# Side-chain substitutions in a minibinder against a lysozyme inhibitor domain

The target is a C-type lysozyme inhibitor domain-containing protein from Pseudomonadota, possibly just one domain of it: MKKLALAAALLALAACASPTTPGGPRADWRCDGGAAFSMRLTSEGNAEVFAAGQIYHLPGVQAGSGTRYTNGSVEYWEHGDEAMLNGARGGPYTNCRRG

The starting design is a 67-residue minibinder: GGEARTRAATVRESKEMVERYRRQGLLSPEDAERFARELDEVKRRGDPSWGSKLFDVMERARRRAAA

Predicted starting complex, target first:
């Protein structure tokens, strides 16, 4: 029973302490009032947000500051350990922190 | 408090979308039922990553419906 191959156990997890990166894992954000959303930056540099059952695909802003994504009506931005999501269903999404 | 309510509401909206795919003929009854069970399981478990897990189910449902 003790075929402890824990070696396997160790491999998998990508640490999520880092900023959200293109092509990386999804992040789960938790906000005031119990609001929450998840998102991932695709390898093409778009934000793929899931909130209240809806999926939003948000292109990056051309200015390229690297933290703002919008389709004109929905906007995601990230600054340090905080994020905000405007215009998506299920809001407001304020004071969001990674979960 | 509020997070569990948000999770439940998100699952409810997601199941409504799956049912819409089924009614439009884009998912078989069997597939729709399977995705609905997966969504309920994510709700029941309540993992910290529930939002990402629900997204994964819905993305698979969307791709299946588009196939």
């Amino acid at each position: 029973m003790k075929k402890l191959a824990l070696a396997a156990a160790l491999l998998a997890l990508a640490a999520c302490a880092s900023p959200t990166t293109p092509g990386g894992p999804r992040a789960d954000w938790r906000c005031d009032g119990g609001a929450a959303f998840s998102m991932r930056l695709t390898s093409e540099g778009n934000a793929e947000v899931f909130a209240a059952g809806q999926i939003y695909h948000l292109p990056g802003v051309q200015a390229g500051s690297g933290t703002r994504y919008t389709n004109g009506s929905v906007e995601y931005w990230e600054h340090g350990d905080e994020a905000m999501l405007n215009g998506a269903r299920g809001g407001p999404y304020t004071n969001c922190r990674r979960g | 408090g509020g997070e569990a309510r948000t999770r439940a509401a998100t699952v409810r909206e997601s199941k409504e979308m799956v049912e819409r795919y089924r009614r439009q003929g884009l998912l078989s009854p069997e597939d729709a039922e399977r995705f609905a069970r997966e969504l309920d399981e994510v709700k029941r478990r309540g993992d910290p990553s529930w939002g990402s897990k629900l997204f994964d189910v819905m993305e698979r449902a969307r791709r299946r419906a588009a196939a």

The site lies mostly on target β-strands. One part is charged and polar, with R26, D28, R30 and S38, while another presents F50, A52 and I55 as a largely nonpolar surface. The binder meets it with helix 1, helix 3 and the loop leading into helix 3. All structures here are modelled, so every effect on binding is a prediction rather than a measurement.

## 1. R62Q

R62Q is predicted to be strongly deleterious. Binder R62, on helix 3, has no persistent target contact, yet the glutamine variant cannot be placed reliably. The contacts do not explain this loss.

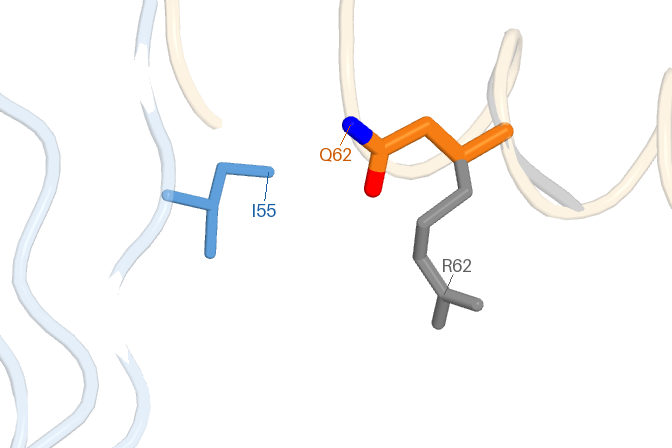
R62Q near target I55, overlaid on the earlier pose, with the old side chain gray, the new one orange and target residues blue. In every panel, a dashed line is a polar contact in that particular model; some don't hold up in repeat predictions, and the text doesn't count them.

## 2. F55K

Computed binding goes down sharply with F55K. Binder F55 reaches from helix 3 to lie against target R26, E48, F50 and I55, whereas lysine leaves the complex poorly defined. A flexible, charged chain probably cannot replace the broad ring, even with a target glutamate nearby.

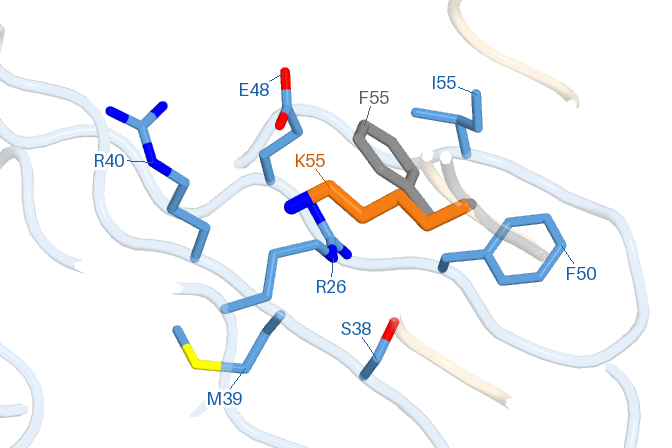
F55K overlaid on the earlier pose, among target residues including R26, E48, F50 and I55.

## 3. T10D

T10D ranks far worse. Binder T10, on helix 1, rests against target F50 and A52, and no dependable arrangement emerges with aspartate. Threonine offers a methyl group to this nonpolar patch, where a carboxylate would likely shed water without compensation.

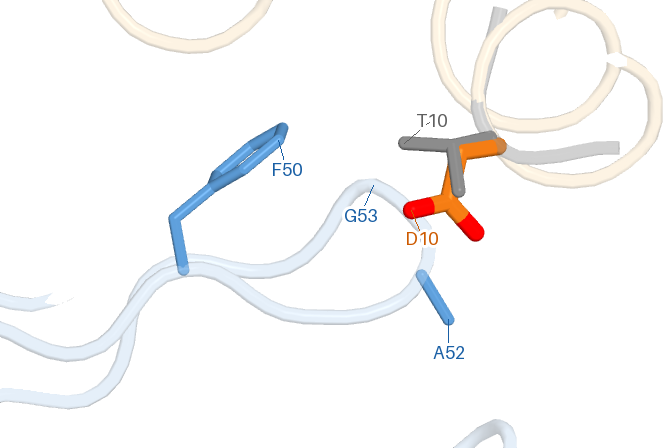
T10D beside target F50, A52 and G53.

## 4. G51A

Predicted binding is greatly reduced by G51A. The backbone of binder G51, in helix 3, hydrogen-bonds to target S38; with alanine, the binder's placement is uncertain. The helix may approach the strand too closely to admit even a methyl group.

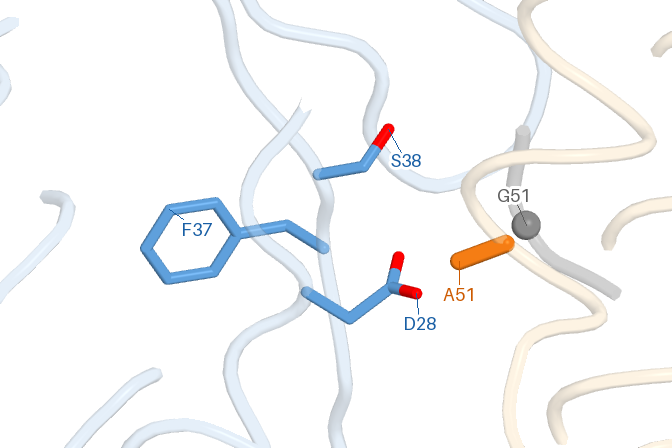
G51A with target D28, F37 and S38.

## 5. G2Y

G2Y is predicted to diminish binding severely. Binder G2, at the start of helix 1, only grazes target G33 and G34, and the tyrosine variant has no convincing binding mode. A large ring could crowd this turn of the target.

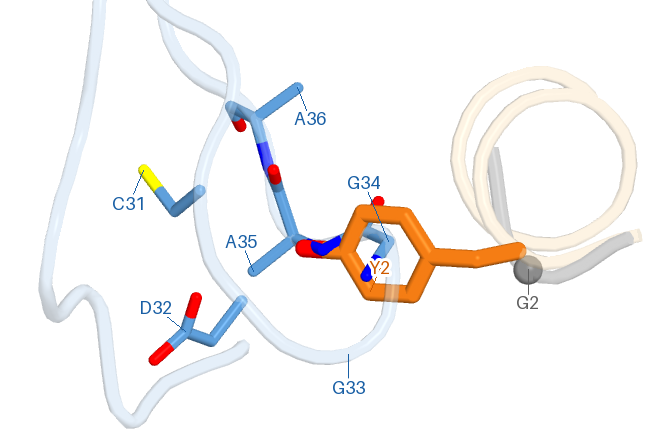
G2Y overlaid on the earlier pose, beside target C31 through A36.

## 6. W50Q

With W50Q, the design ranks much worse. Binder W50, on helix 3, covers target A36, while glutamine yields no trustworthy complex. The small alanine presumably leaves room for a flat indole, whose coverage a polar amide cannot match.

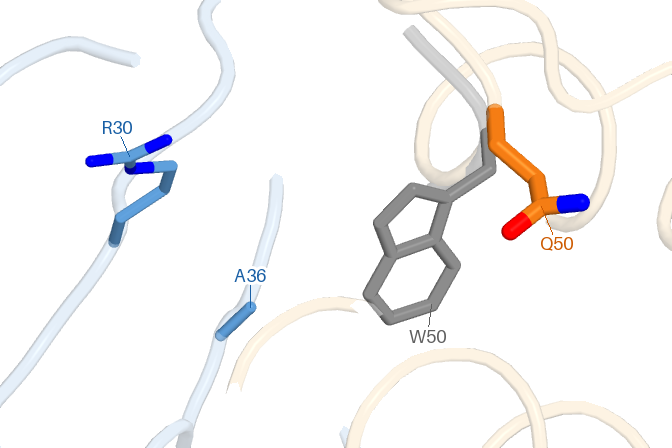
W50Q with target R30 and A36.

## 7. P48Y

P48Y is predicted to be deleterious. Binder P48, in the loop before helix 3, hydrogen-bonds through its backbone to target R30. The tyrosine variant cannot be positioned with confidence, perhaps because its bulk disturbs the loop's approach.

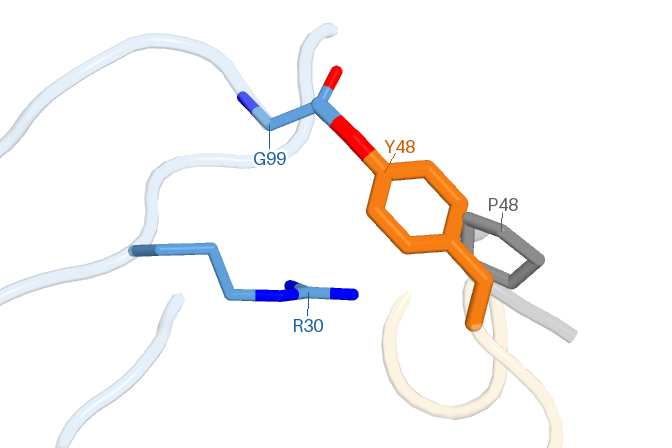
P48Y near target R30 and G99.

## 8. L54A

Computed binding goes up substantially with L54A. Both leucine and alanine at this helix 3 position touch target F50, so the contact survives trimming. The shorter side chain plausibly lets the helix settle more comfortably over the ring. This variant replaces the starting design as the running best.

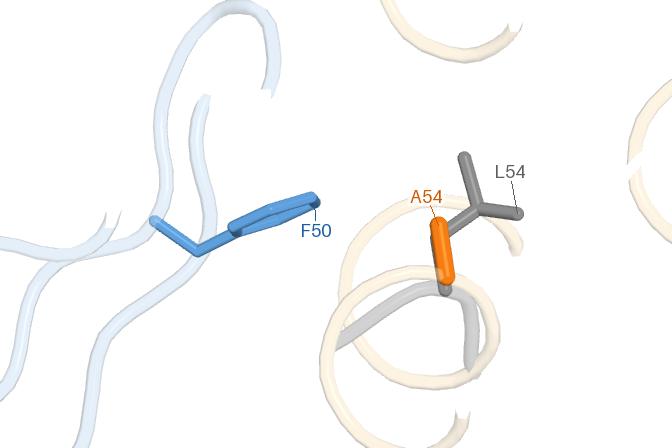
L54A against target F50.

## 9. M58E

M58E ranks far worse than the new running best. Binder M58, one helical turn beyond A54, also leans on target F50, and glutamate leaves the binding mode unresolved. The likely cost is putting charge where a pliable, nonpolar chain meets an aromatic ring.

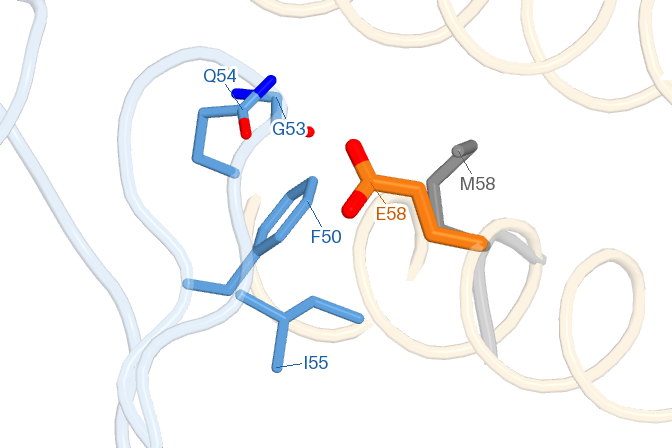
M58E overlaid on the earlier pose, with target F50, G53, Q54 and I55.

## 10. A54I

For A54I, predicted binding is markedly reduced. Binder A54 sits against target F50, but with isoleucine the binder has no reliable placement. Branching close to the backbone probably takes up space the target ring needs.

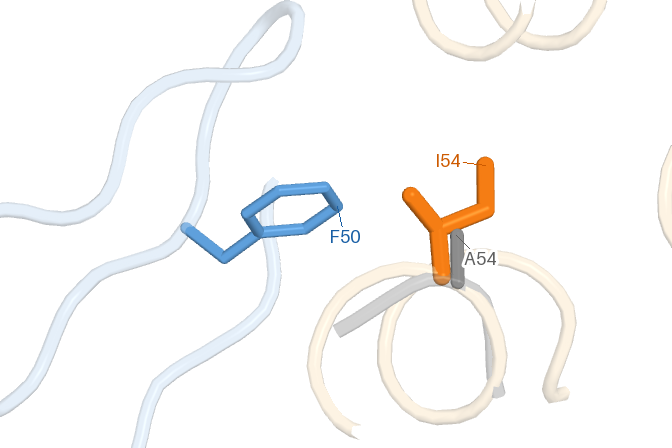
A54I beside target F50, overlaid on the earlier pose.

## 11. A54F

A54F is predicted to be highly deleterious. The binder's alanine contact with target F50 gives way to an uncertain complex, although two phenyl rings could stack in principle. Alanine outranks leucine, isoleucine and phenylalanine, suggesting that small size matters more here than added hydrophobic surface.

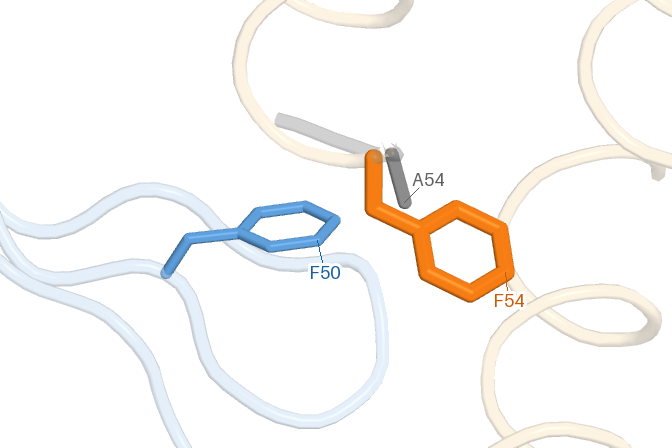
A54F and target F50, overlaid on the earlier pose.

## 12. G2P

G2P is predicted to boost binding. Proline brushes target G33 and G34 just as glycine does, and binder T6 loses its packing against target A35, so no added contact explains the gain. Proline often suits the first turn of a helix and may steady this one without tyrosine's bulk. The running best becomes G2P/L54A.

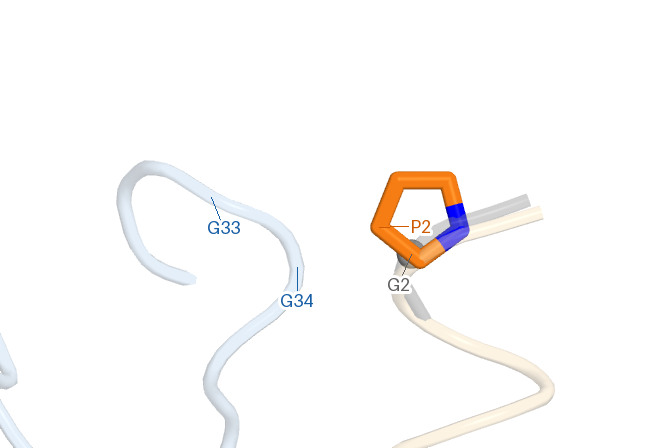
G2P near target G33 and G34.

## 13. S52D

Computed binding goes down with S52D. Binder S52, on helix 3, lies against target R26 and hydrogen-bonds to target D28 through both backbone and side chain. Aspartate keeps only a glancing contact with R26, possibly because D28 repels it.

The binder also shifts. Its E13 gains contacts with target A52 and R89, and its M17 with target G53. Meanwhile, binder E3 and T10 lose packing against target R30 and A52, respectively, and binder T6 loses its hydrogen bond to target G34.

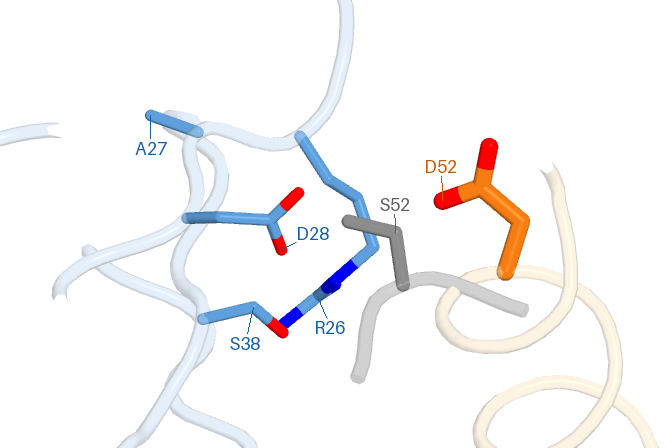
S52D with target R26, A27, D28 and S38.

## 14. S52H

S52H ranks much worse. Histidine still lies against target R26, but both hydrogen bonds to target D28 disappear, and new packing between binder E13 and target A52 does not compensate. Taken with aspartate, this suggests that the position needs serine's compact hydroxyl.

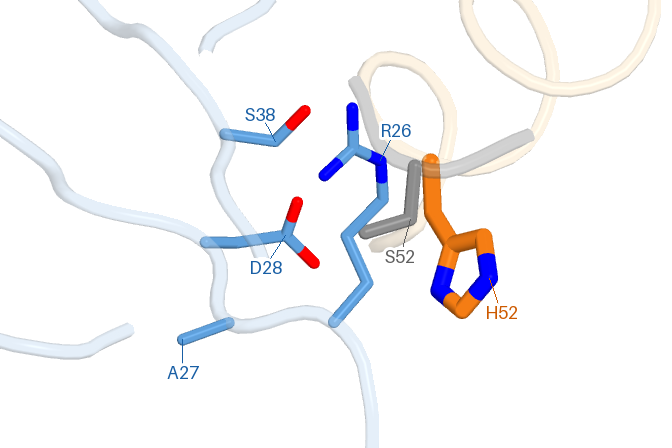
S52H among target R26, A27, D28 and S38.

## 15. P48S

Predicted binding is essentially unchanged by P48S. Serine preserves the binder loop's backbone hydrogen bond to target R30, which does not require a proline ring. Small residues seem to be tolerated better than tyrosine here. The running best keeps P48.

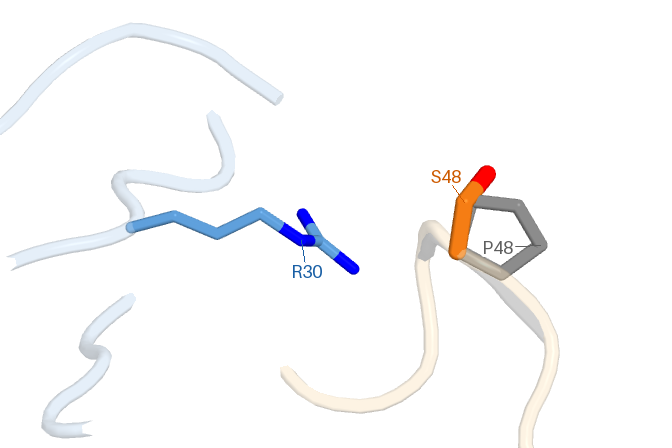
P48S next to target R30.

## 16. T6Q

T6Q is predicted to diminish binding greatly. Binder T6, on helix 1, hydrogen-bonds to the backbone of target G34. Glutamine instead contacts target A35 and bonds to the backbone of target G90. A bond from a long, flexible chain may be worth less than threonine's short, constrained one.

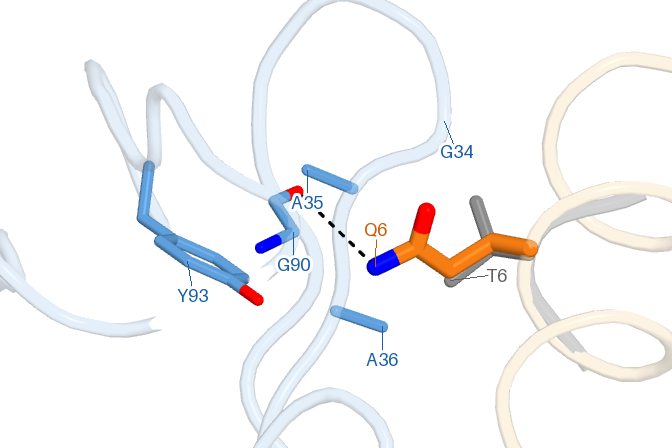
T6Q with target G34, A35, A36, G90 and Y93.

## 17. E59I

With E59I, computed binding goes down steeply. Binder E59, on helix 3, only skims target I55, and isoleucine lightly touches both it and target E48. Elsewhere, binder E13 gains packing against target A52, while binder E3 loses its packing against target R30. These modest changes do not readily account for so large a drop.

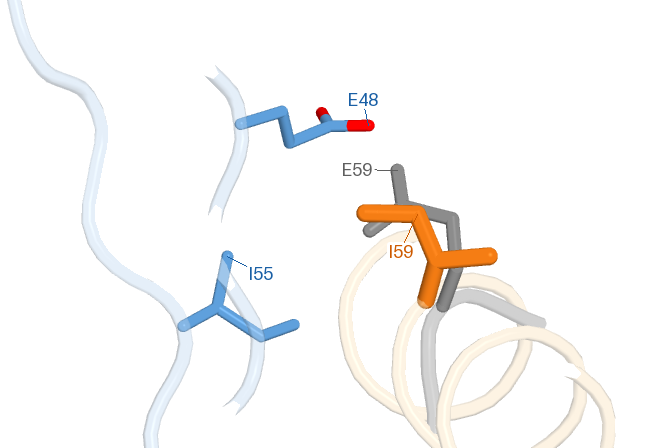
E59I near target E48 and I55.

## 18. E3R

E3R ranks far worse. Binder E3, on helix 1, lies along target R30 and forms a salt bridge with it. Arginine reaches the backbone of target G99 for a hydrogen bond but puts positive charge beside R30, the likeliest source of the penalty.

Contacts change all along the helix. Binder T6 loses its bond to target G34, and binder T10 its packing against target A52. Binder E13 now meets A52 and cedes its salt bridge with target R89 to binder E16, while binder M17 comes against target G53.

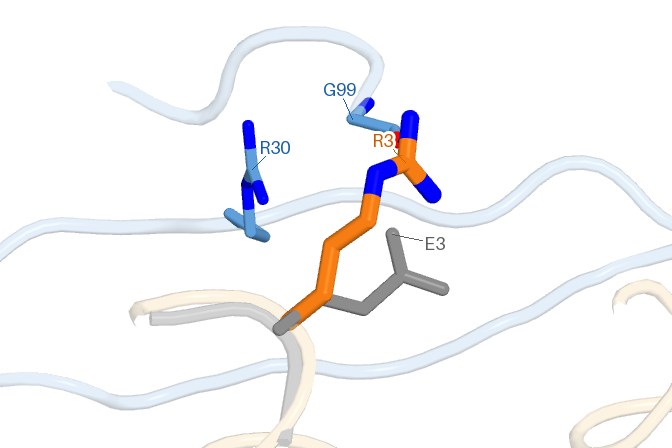
E3R with target R30 and G99, the old binder overlaid on the new pose.

## 19. M17N

Predicted binding is improved by M17N. Binder M17, farther along helix 1, makes only faint contact with target Q54, whereas asparagine hydrogen-bonds to the backbone of target G53. A short amide appears well matched to this loop's main chain, and the substitution is carried forward.

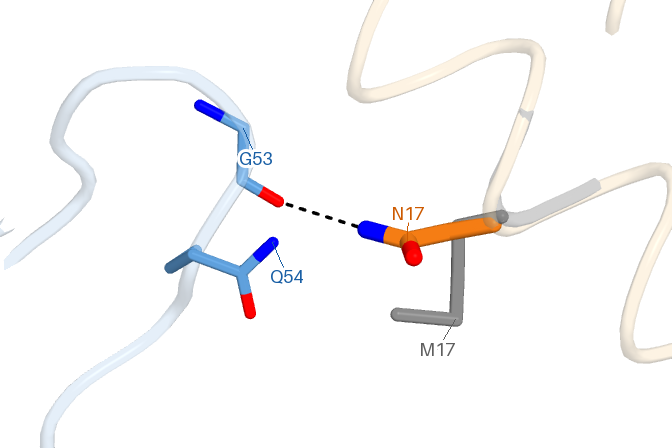
M17N beside target G53 and Q54.

## What this target wants from a binder

The overall best, G2P/M17N/L54A, ranks far better than the start and has a confidently predicted interface: GPEARTRAATVRESKENVERYRRQGLLSPEDAERFARELDEVKRRGDPSWGSKAFDVMERARRRAAA

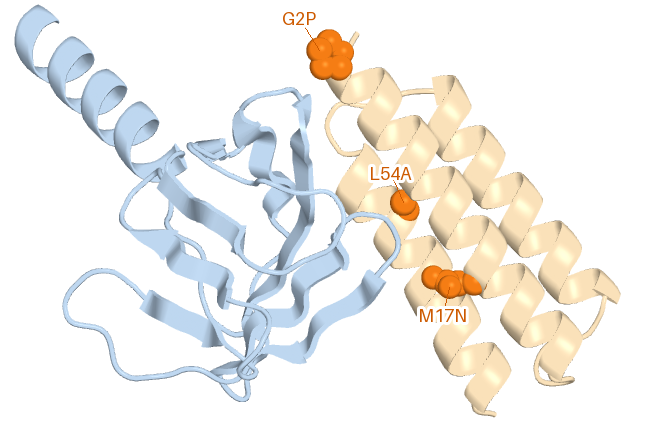
The final complex, with the target pale blue, the binder pale orange and side chains that differ from the start as orange spheres.

The predictions favor uncharged, closely fitted side chains around target F50: threonine at binder position 10, alanine at 54, an aromatic ring at 55 and methionine at 58. They also favor binder W50 over target A36, glycine at binder 51 against target S38, and a small hydroxyl at binder 52 for target D28.

The preferred polar contacts pair binder E3 with target R30, and binder T6 and N17 with the backbones of target G34 and G53. Binder E13 forms a salt bridge with target R89, though no variant isolates its contribution. On the binder, proline is favored at position 2, and either proline or serine supports the backbone bond from 48 to target R30.

The predictions argue against added bulk at binder positions 51, 52 and 54, tyrosine at 2 or 48, and glutamine at 6 or 50. They also disfavor charge against target F50 and like charges beside target D28 or R30. Binder E59 and R62 are best retained, since the substitution tried at each carries a large predicted cost despite little direct contact.